The site on this target, a polymerase beta nucleotidyltransferase domain-containing protein from the Microgenomates group, poses a problem of mixed chemistry. Leucine and isoleucine side chains lie among charged and polar groups on a largely helical surface, so a binder must cover hydrocarbon without leaving buried charges unpaired. The binder here is a 121-residue nanobody.

Target sequence: MNINIDTKKLQDICETYDISYLGLFGSYAIGQEREDSDVDLLVDFNNTKSLLEKGRVLIELQNLFNREVDLVSRKNIKPSLKPFINNQLITLYGEK

Starting nanobody: QVQLVESGGGLVQAGGSLRLSCAASGYISRIRIIGWFRQAPGKEREGVAAMTSKRDTKLYADSVKGRFTISRDKGKNTVYLQMDSLKPEDTATYYCAAETRSASYEQTTHWGQGTQVTVSS

Predicted starting complex, target first:
């Protein structure tokens, strides 16, 4: 993983927004990122979030990573891609 | 203070298209998130689409993904919702909403008056 982030701040964000799981996948997880690559994050929440609340989470994560973040809910992953994503997933917060 | 005015609602046949507009005025430089919500009679208001002001990152409800597109003009005073492949289930009052953050880090949600979209079969 070629990302240097403040893990204390990551914990604070996840606790504030009731995130149960946050994991890294895609180019950053497999070490194939370009400088302009999005950070792909898999997220689960403990409770339902409005689009405005999801927007707040996205702003905070983009500030933390200082890059574009693609925030994906587990249910939105195409079934054909699930095995590949699960095999590369790097846990940032919570339990799989 | 932020003021939001929606327009572009109307009656349309299933499969048709509409484009909603939301004109923002006032302290618009403090808007961090702007988007669209909808409420059908007897149902709770639900988020449809939103975008962040700094990076223009777009968020969509699952029910509209691939059919609706949020965008804005280069001046960032007007936000649009392009609604394609409309279904009777999309019938609702559509509201523009914006979230601002003050210098003291207080967040406030501002709502427009709503515009009616009716999709007939």
């Amino acid at each position: 993983m070629n990302i240097n982030i403040d893990t204390k701040k990551l914990q604070d964000i996840c606790e504030t927004y009731d995130i149960s799981y946050l994991g890294l996948f895609g180019s950053y997880a497999i070490g194939q990122e370009r400088e302009d690559s999005d950070v792909d994050l898999l997220v689960d929440f403990n409770n339902t979030k409005s689009l405005l609340e999801k927007g707040r989470v996205l702003i905070e994560l983009q500030n933390l990573f200082n890059r574009e973040v693609d925030l994906v809910s587990r249910k939105n992953i195409k079934p054909s891609l699930k095995p590949f994503i699960n095999n590369q997933l790097i846990t940032l917060y919570g339990e799989k | 203070q932020v003021q939001l005015v929606e327009s572009g609602g109307g009656l349309v046949q299933a499969g048709g298209s509409l484009r909603l507009s939301c004109a923002a005025s006032g302290y618009i430089s403090r808007i961090r998130i702007i988007g669209w919500f909808r409420q059908a009679p007897g149902k709770e208001r639900e988020g449809v689409a939103a975008m962040t002001s700094k990076r223009d990152t777009k968020l969509y409800a699952d029910s509209v993904k691939g059919r609706f597109t949020i965008s804005r003009d280069k001046g960032k005073n007007t936000v649009y919702l392009q609604m394609d492949s409309l279904k009777p289930e999309d019938t609702a009052t559509y509201y523009c909403a914006a979230e601002t953050r003050s210098a003291s880090y207080e967040q406030t949600t501002h709502w427009g008056q709503g515009t009616q979209v009716t999709v007939s079969s």

Residues are numbered sequentially along each chain, not by an antibody scheme. All structures and binding effects come from computation, not measurement. Each variant is compared with the working design, the best one so far.

E99→D, in the binder's CDR3, is predicted to favor complex formation. Both acids lie against target R56 and form a salt bridge with it, but with aspartate, binder T109 also reaches target L52. A side chain one methylene shorter may let the loop settle closer while preserving the charge pair. D99 enters the working design.

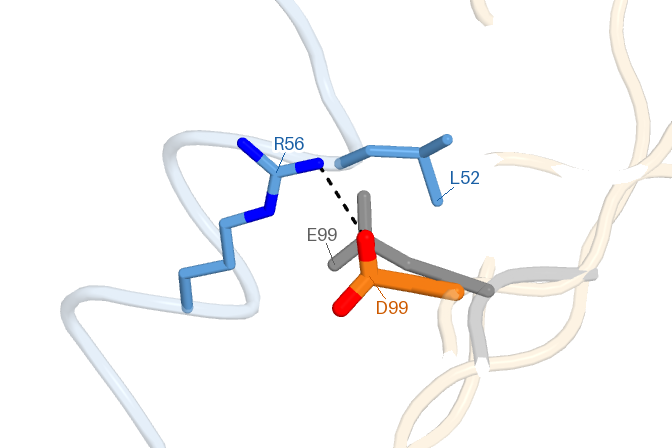
E99→D, with the old side chain in gray, the new one in orange, and target L52 and R56 in blue. These views use one predicted model apiece and draw its polar contacts as dashes; some don't hold up in repeat predictions, and the text doesn't count them.

Relative to the working design, I33→V in CDR1 seems to disfavor the modelled complex. Isoleucine spans target L52, G55, R56 and I59, whereas valine falls short of I59. Binder T109 also leaves target L52, and binder R32 approaches the like charge of target R56. The missing carbon may help seat the interface, and I33 stays.

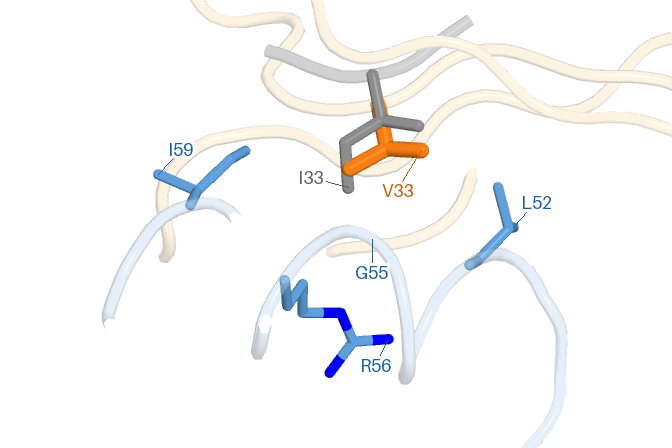
I33→V beside target L52, G55, R56 and I59.

T57→N, in CDR2, is expected to improve binding. Like threonine, asparagine rests on target L58 and hydrogen bonds to Q62 and E68. Nearby, binder L59 trades target L58 for K54 and G55. The amide may meet the same polar partners with better geometry, though the contacts do not establish this. N57 is carried forward.

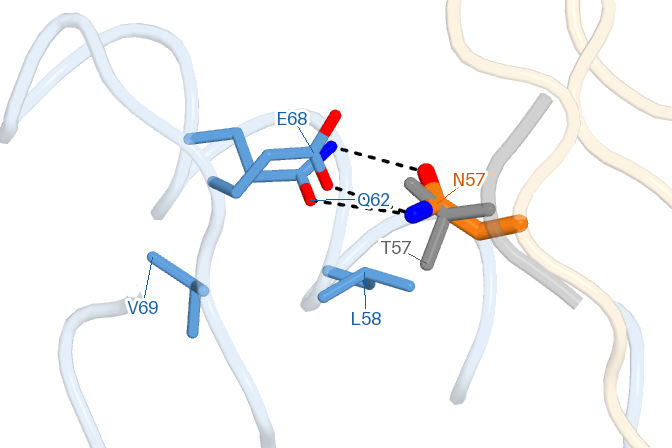
T57→N with target L58, Q62, E68 and V69.

For N57→R together with D99→S, the predicted direction of binding is steeply downward. The variant cannot be placed reliably on the target, so its contacts are unknown. Serine removes the charge that paired with target R56, and arginine may be too long for the space by target Q62 and E68. Either could be responsible, and neither is kept.

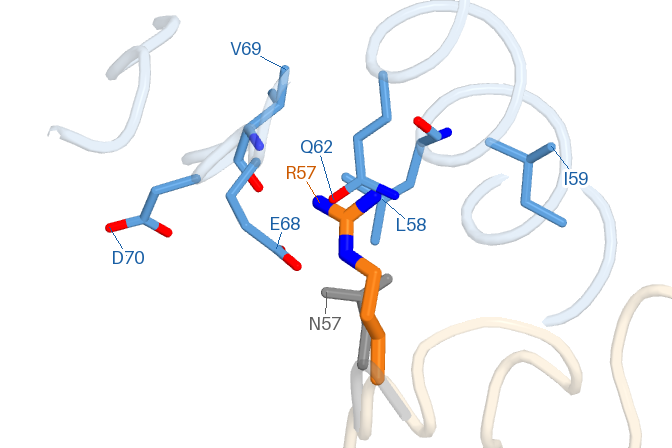
N57→R laid onto the earlier design's pose, near target L58, Q62 and E68.

As a result of R32→K in CDR1 and L59→I in CDR2, computed affinity decreases sharply. In the working design, binder R32 touches target I59 and pairs with E60, while binder L59 covers target L51, K54 and G55. The variant has no dependable bound structure. Both mutations preserve chemical class, which suggests that shape matters, but their effects cannot be separated. Both are dropped.

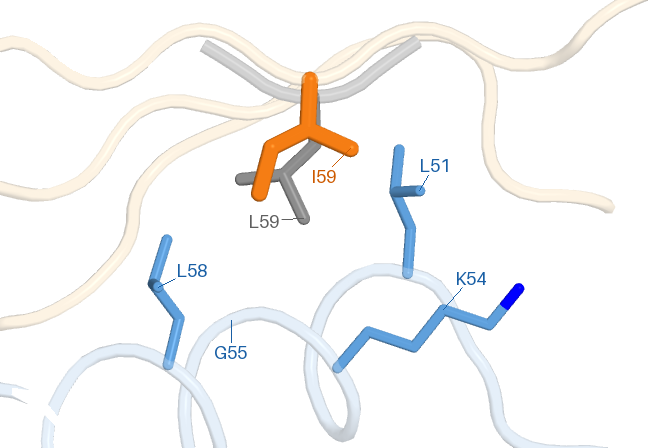
L59→I laid onto the earlier design's pose, with target L51, K54, G55 and L58.

R32→M combined with D99→E likely disfavors complex formation in the model. Methionine only grazes target R56 and I59, glutamate only grazes target L52 and R56, and both salt bridges disappear. Binder T109 also loses its contact with target L52 and its hydrogen bond to R56. The result agrees with the earlier preference for aspartate, although methionine may contribute. R32 and D99 remain.

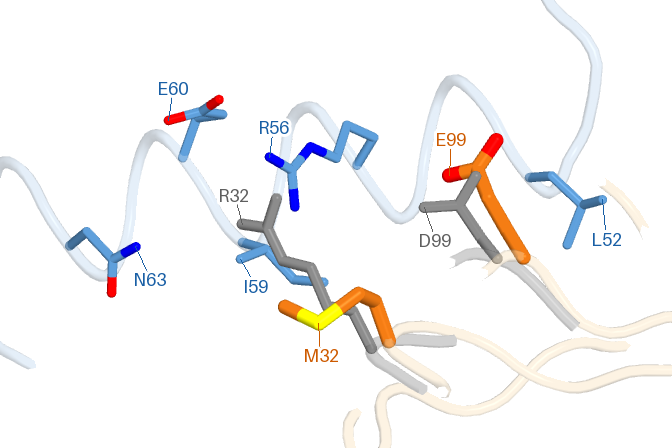
R32→M and D99→E among target L52, R56, I59 and E60.

Compared with the working design, T109→V in CDR3 seems to leave predicted complex formation about the same. Valine, similar in shape, retains the contact with target L52 but has no hydroxyl to offer R56. Binder Q107 gains a hydrogen bond to that arginine, perhaps compensating. The working design keeps T109.

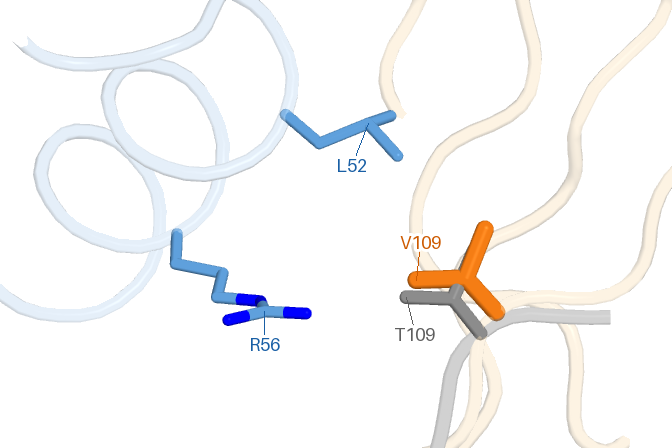
T109→V next to target L52 and R56.

L59→F is expected to impair binding severely. Leucine lies over target L51, K54 and G55, whereas phenylalanine meets G55 and L58. Glycine leaves the helix surface open to close approach, and a broad, rigid ring may fit there less well than leucine's forked tip. L59 is retained.

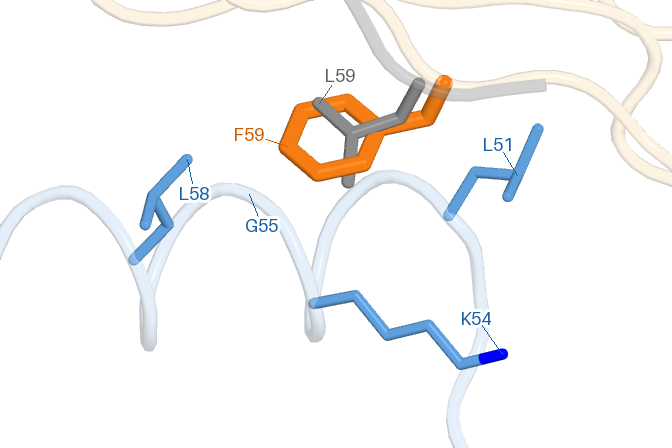
L59→F against target L51, K54, G55 and L58.

With R55→K in CDR2, modelled binding moves downward. Lysine preserves the salt bridge to target E68 but gives up arginine's packing against target R67 and E68. Charge alone appears insufficient, with the flat guanidinium group probably supplying useful contact surface. The binder keeps R55.

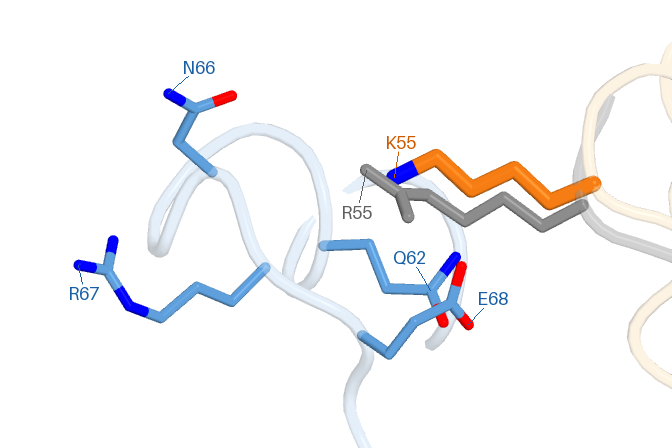
R55→K near target Q62, N66, R67 and E68.

Following I33→K, predicted affinity falls a long way. Isoleucine's contacts with target L52, G55, R56 and I59 give way to an uncertain binding mode. Lysine would bring a positive charge onto a largely nonpolar patch beside an arginine, plausibly incurring both desolvation and repulsion. The mutation is set aside.

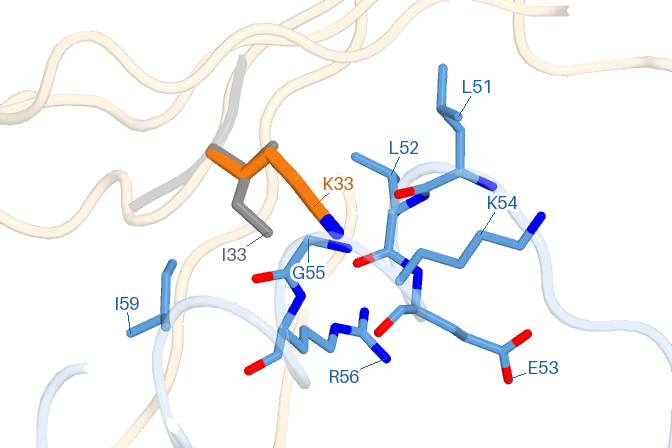
I33→K laid onto the earlier design's pose, with target residues including L52, G55, R56 and I59.

S53→V and D56→G, made together in CDR2, are predicted to favor complex formation. Neither position holds a lasting contact with the target before or after, so contacts do not explain the gain. Glycine's backbone freedom or valine's bulk might help shape the loop bearing binder R55 and N57, but neither mutation is tested alone. Both join the working design.

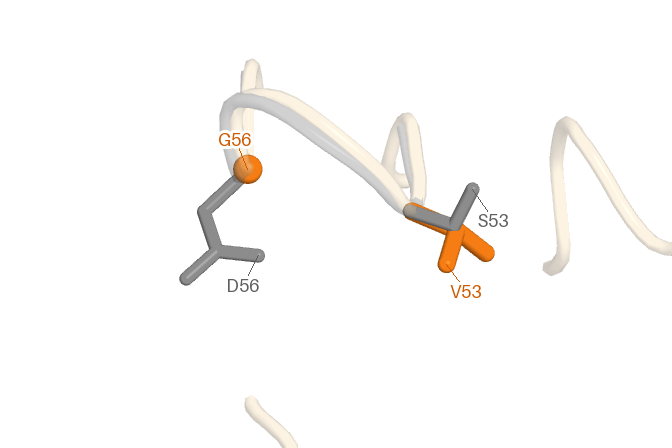
S53→V and D56→G, with no target residue close enough to be drawn.

Relative to this updated working design, I33→V again seems to disfavor the computed complex. Valine now reaches only target L52 and G55, losing R56 and I59. Binder L59, R101 and T109 also part from target L51, E60 and L52, respectively. The same outcome in two backgrounds supports a need for isoleucine's reach, and I33 stays.

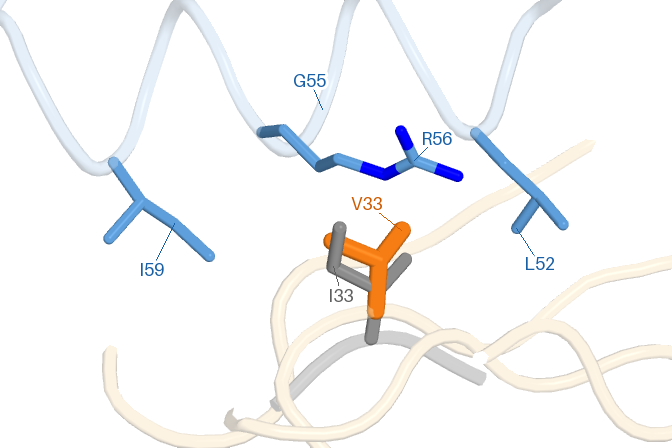
I33→V with target L52, G55, R56 and I59.

R101→L, in CDR3, makes little or no difference to predicted binding. Arginine's salt bridge to target E60 disappears, and leucine finds no steady partner. Binder R32 also loses its bridge to E60 and sits near target R56. Pairing with this glutamate thus seems to contribute little, as is common when water competes for an ion pair. R101 is left in place.

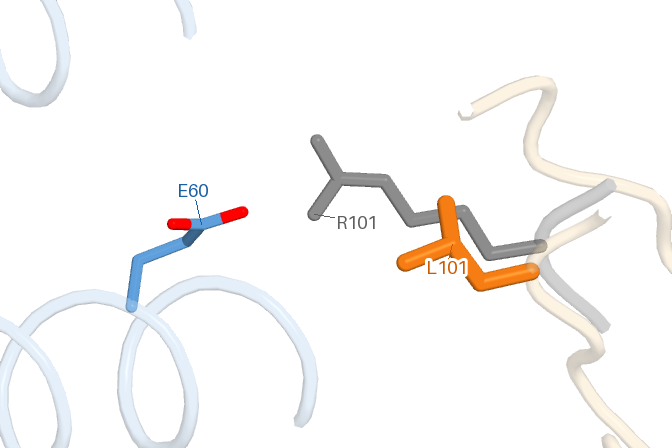
R101→L and target E60.

For D99→M, the computed direction of binding is sharply downward. Aspartate pairs with target R56, while the methionine variant yields no trustworthy arrangement of the two proteins. Methionine could lie along an arginine but cannot balance its charge, which suggests that this salt bridge matters more than those to target E60. D99 is retained.

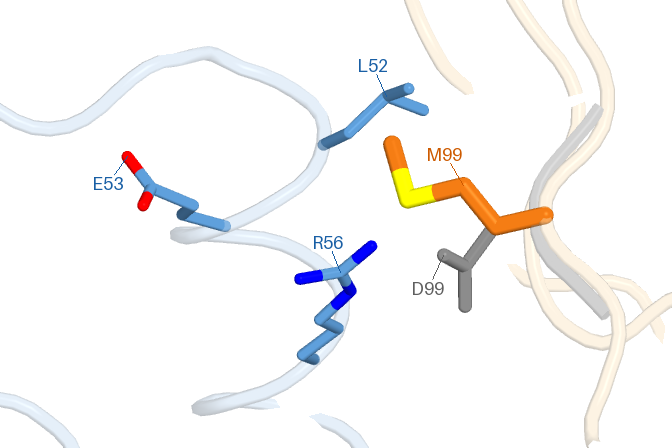
D99→M laid onto the earlier design's pose, beside target L52, E53 and R56.

As a result of I33→F, expected affinity decreases greatly. No convincing complex emerges to show how the ring would meet target L52, G55, R56 and I59, the partners of isoleucine. Phenylalanine is hydrophobic but probably too bulky. Taken with valine and lysine, it points to a requirement for both size and nonpolar character, and I33 remains.

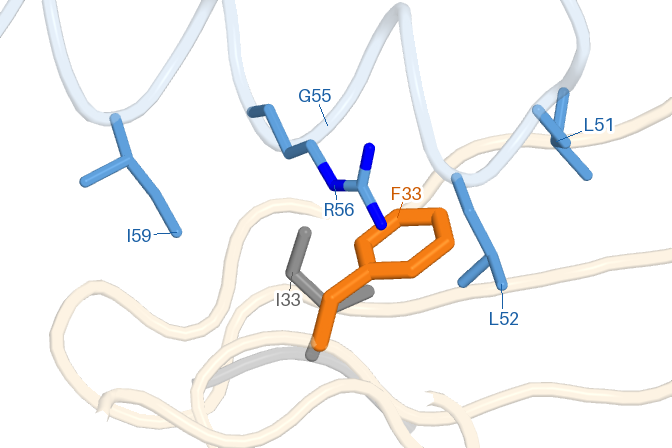
I33→F laid onto the earlier design's pose, among target L51, L52, G55, R56 and I59.

L59→Y is predicted to disfavor complex formation strongly. Tyrosine keeps target L51 and G55 but exchanges K54 for L58. Elsewhere, binder N57 loses its hydrogen bond to target Q62, and binder R32 and T109 separate from target E60 and L52, respectively. As with phenylalanine, the ring may disturb how the nanobody sits on the helix. The mutation is not kept.

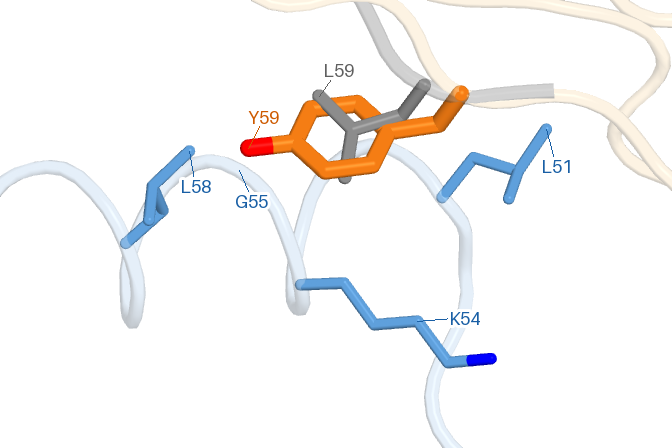
L59→Y beside target L51, K54, G55 and L58.

Against the working design, D99→G seems to disfavor the modelled complex by a wide margin. Glycine removes the side chain that lay against target R56 and balanced its charge, and the variant has no well-defined placement. Added flexibility may contribute, but the missing carboxylate is what it shares with the methionine and serine variants. D99 stays.

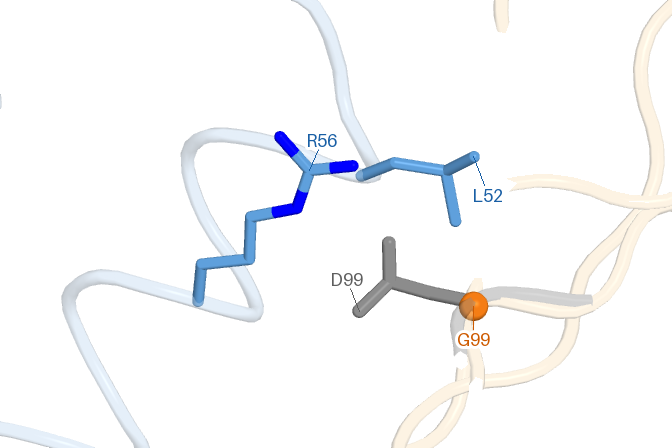
D99→G laid onto the earlier design's pose, with target L52 and R56.

The best design overall carries S53→V, D56→G, T57→N and E99→D. Its predicted binding is far better than that of the starting nanobody, with moderate confidence in the modelled interface.

Final sequence: QVQLVESGGGLVQAGGSLRLSCAASGYISRIRIIGWFRQAPGKEREGVAAMTVKRGNKLYADSVKGRFTISRDKGKNTVYLQMDSLKPEDTATYYCAADTRSASYEQTTHWGQGTQVTVSS

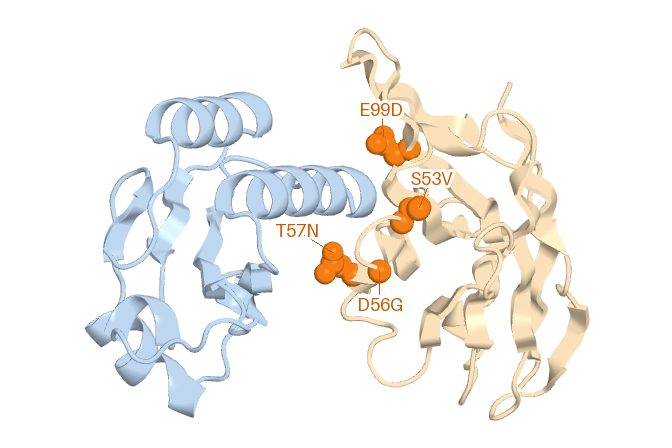
The final complex, with the target in pale blue, the binder in pale orange, and side chains that differ from the start as orange spheres.

The predictions favor a binder that covers the helix around target G55 with closely fitting aliphatic side chains: isoleucine at binder position 33 and leucine at 59. Binder F37, A50 and T52 add contacts with target L52, L51 and I59, respectively, though they are untested. Around this center, the binder does best with aspartate at 99 to pair with target R56, asparagine at 57 to hydrogen bond with target Q62 and E68, and arginine at 55 to supply packing as well as a charge for E68. Binder V53 and G56 are favored as a pair without steady target contact, while positions 101 and 109 each tolerate the nonpolar replacement tried. The predictions argue against aromatic rings at binder positions 33 and 59, a shorter or positively charged side chain at 33, lysine at 55, and loss of the acid at 99.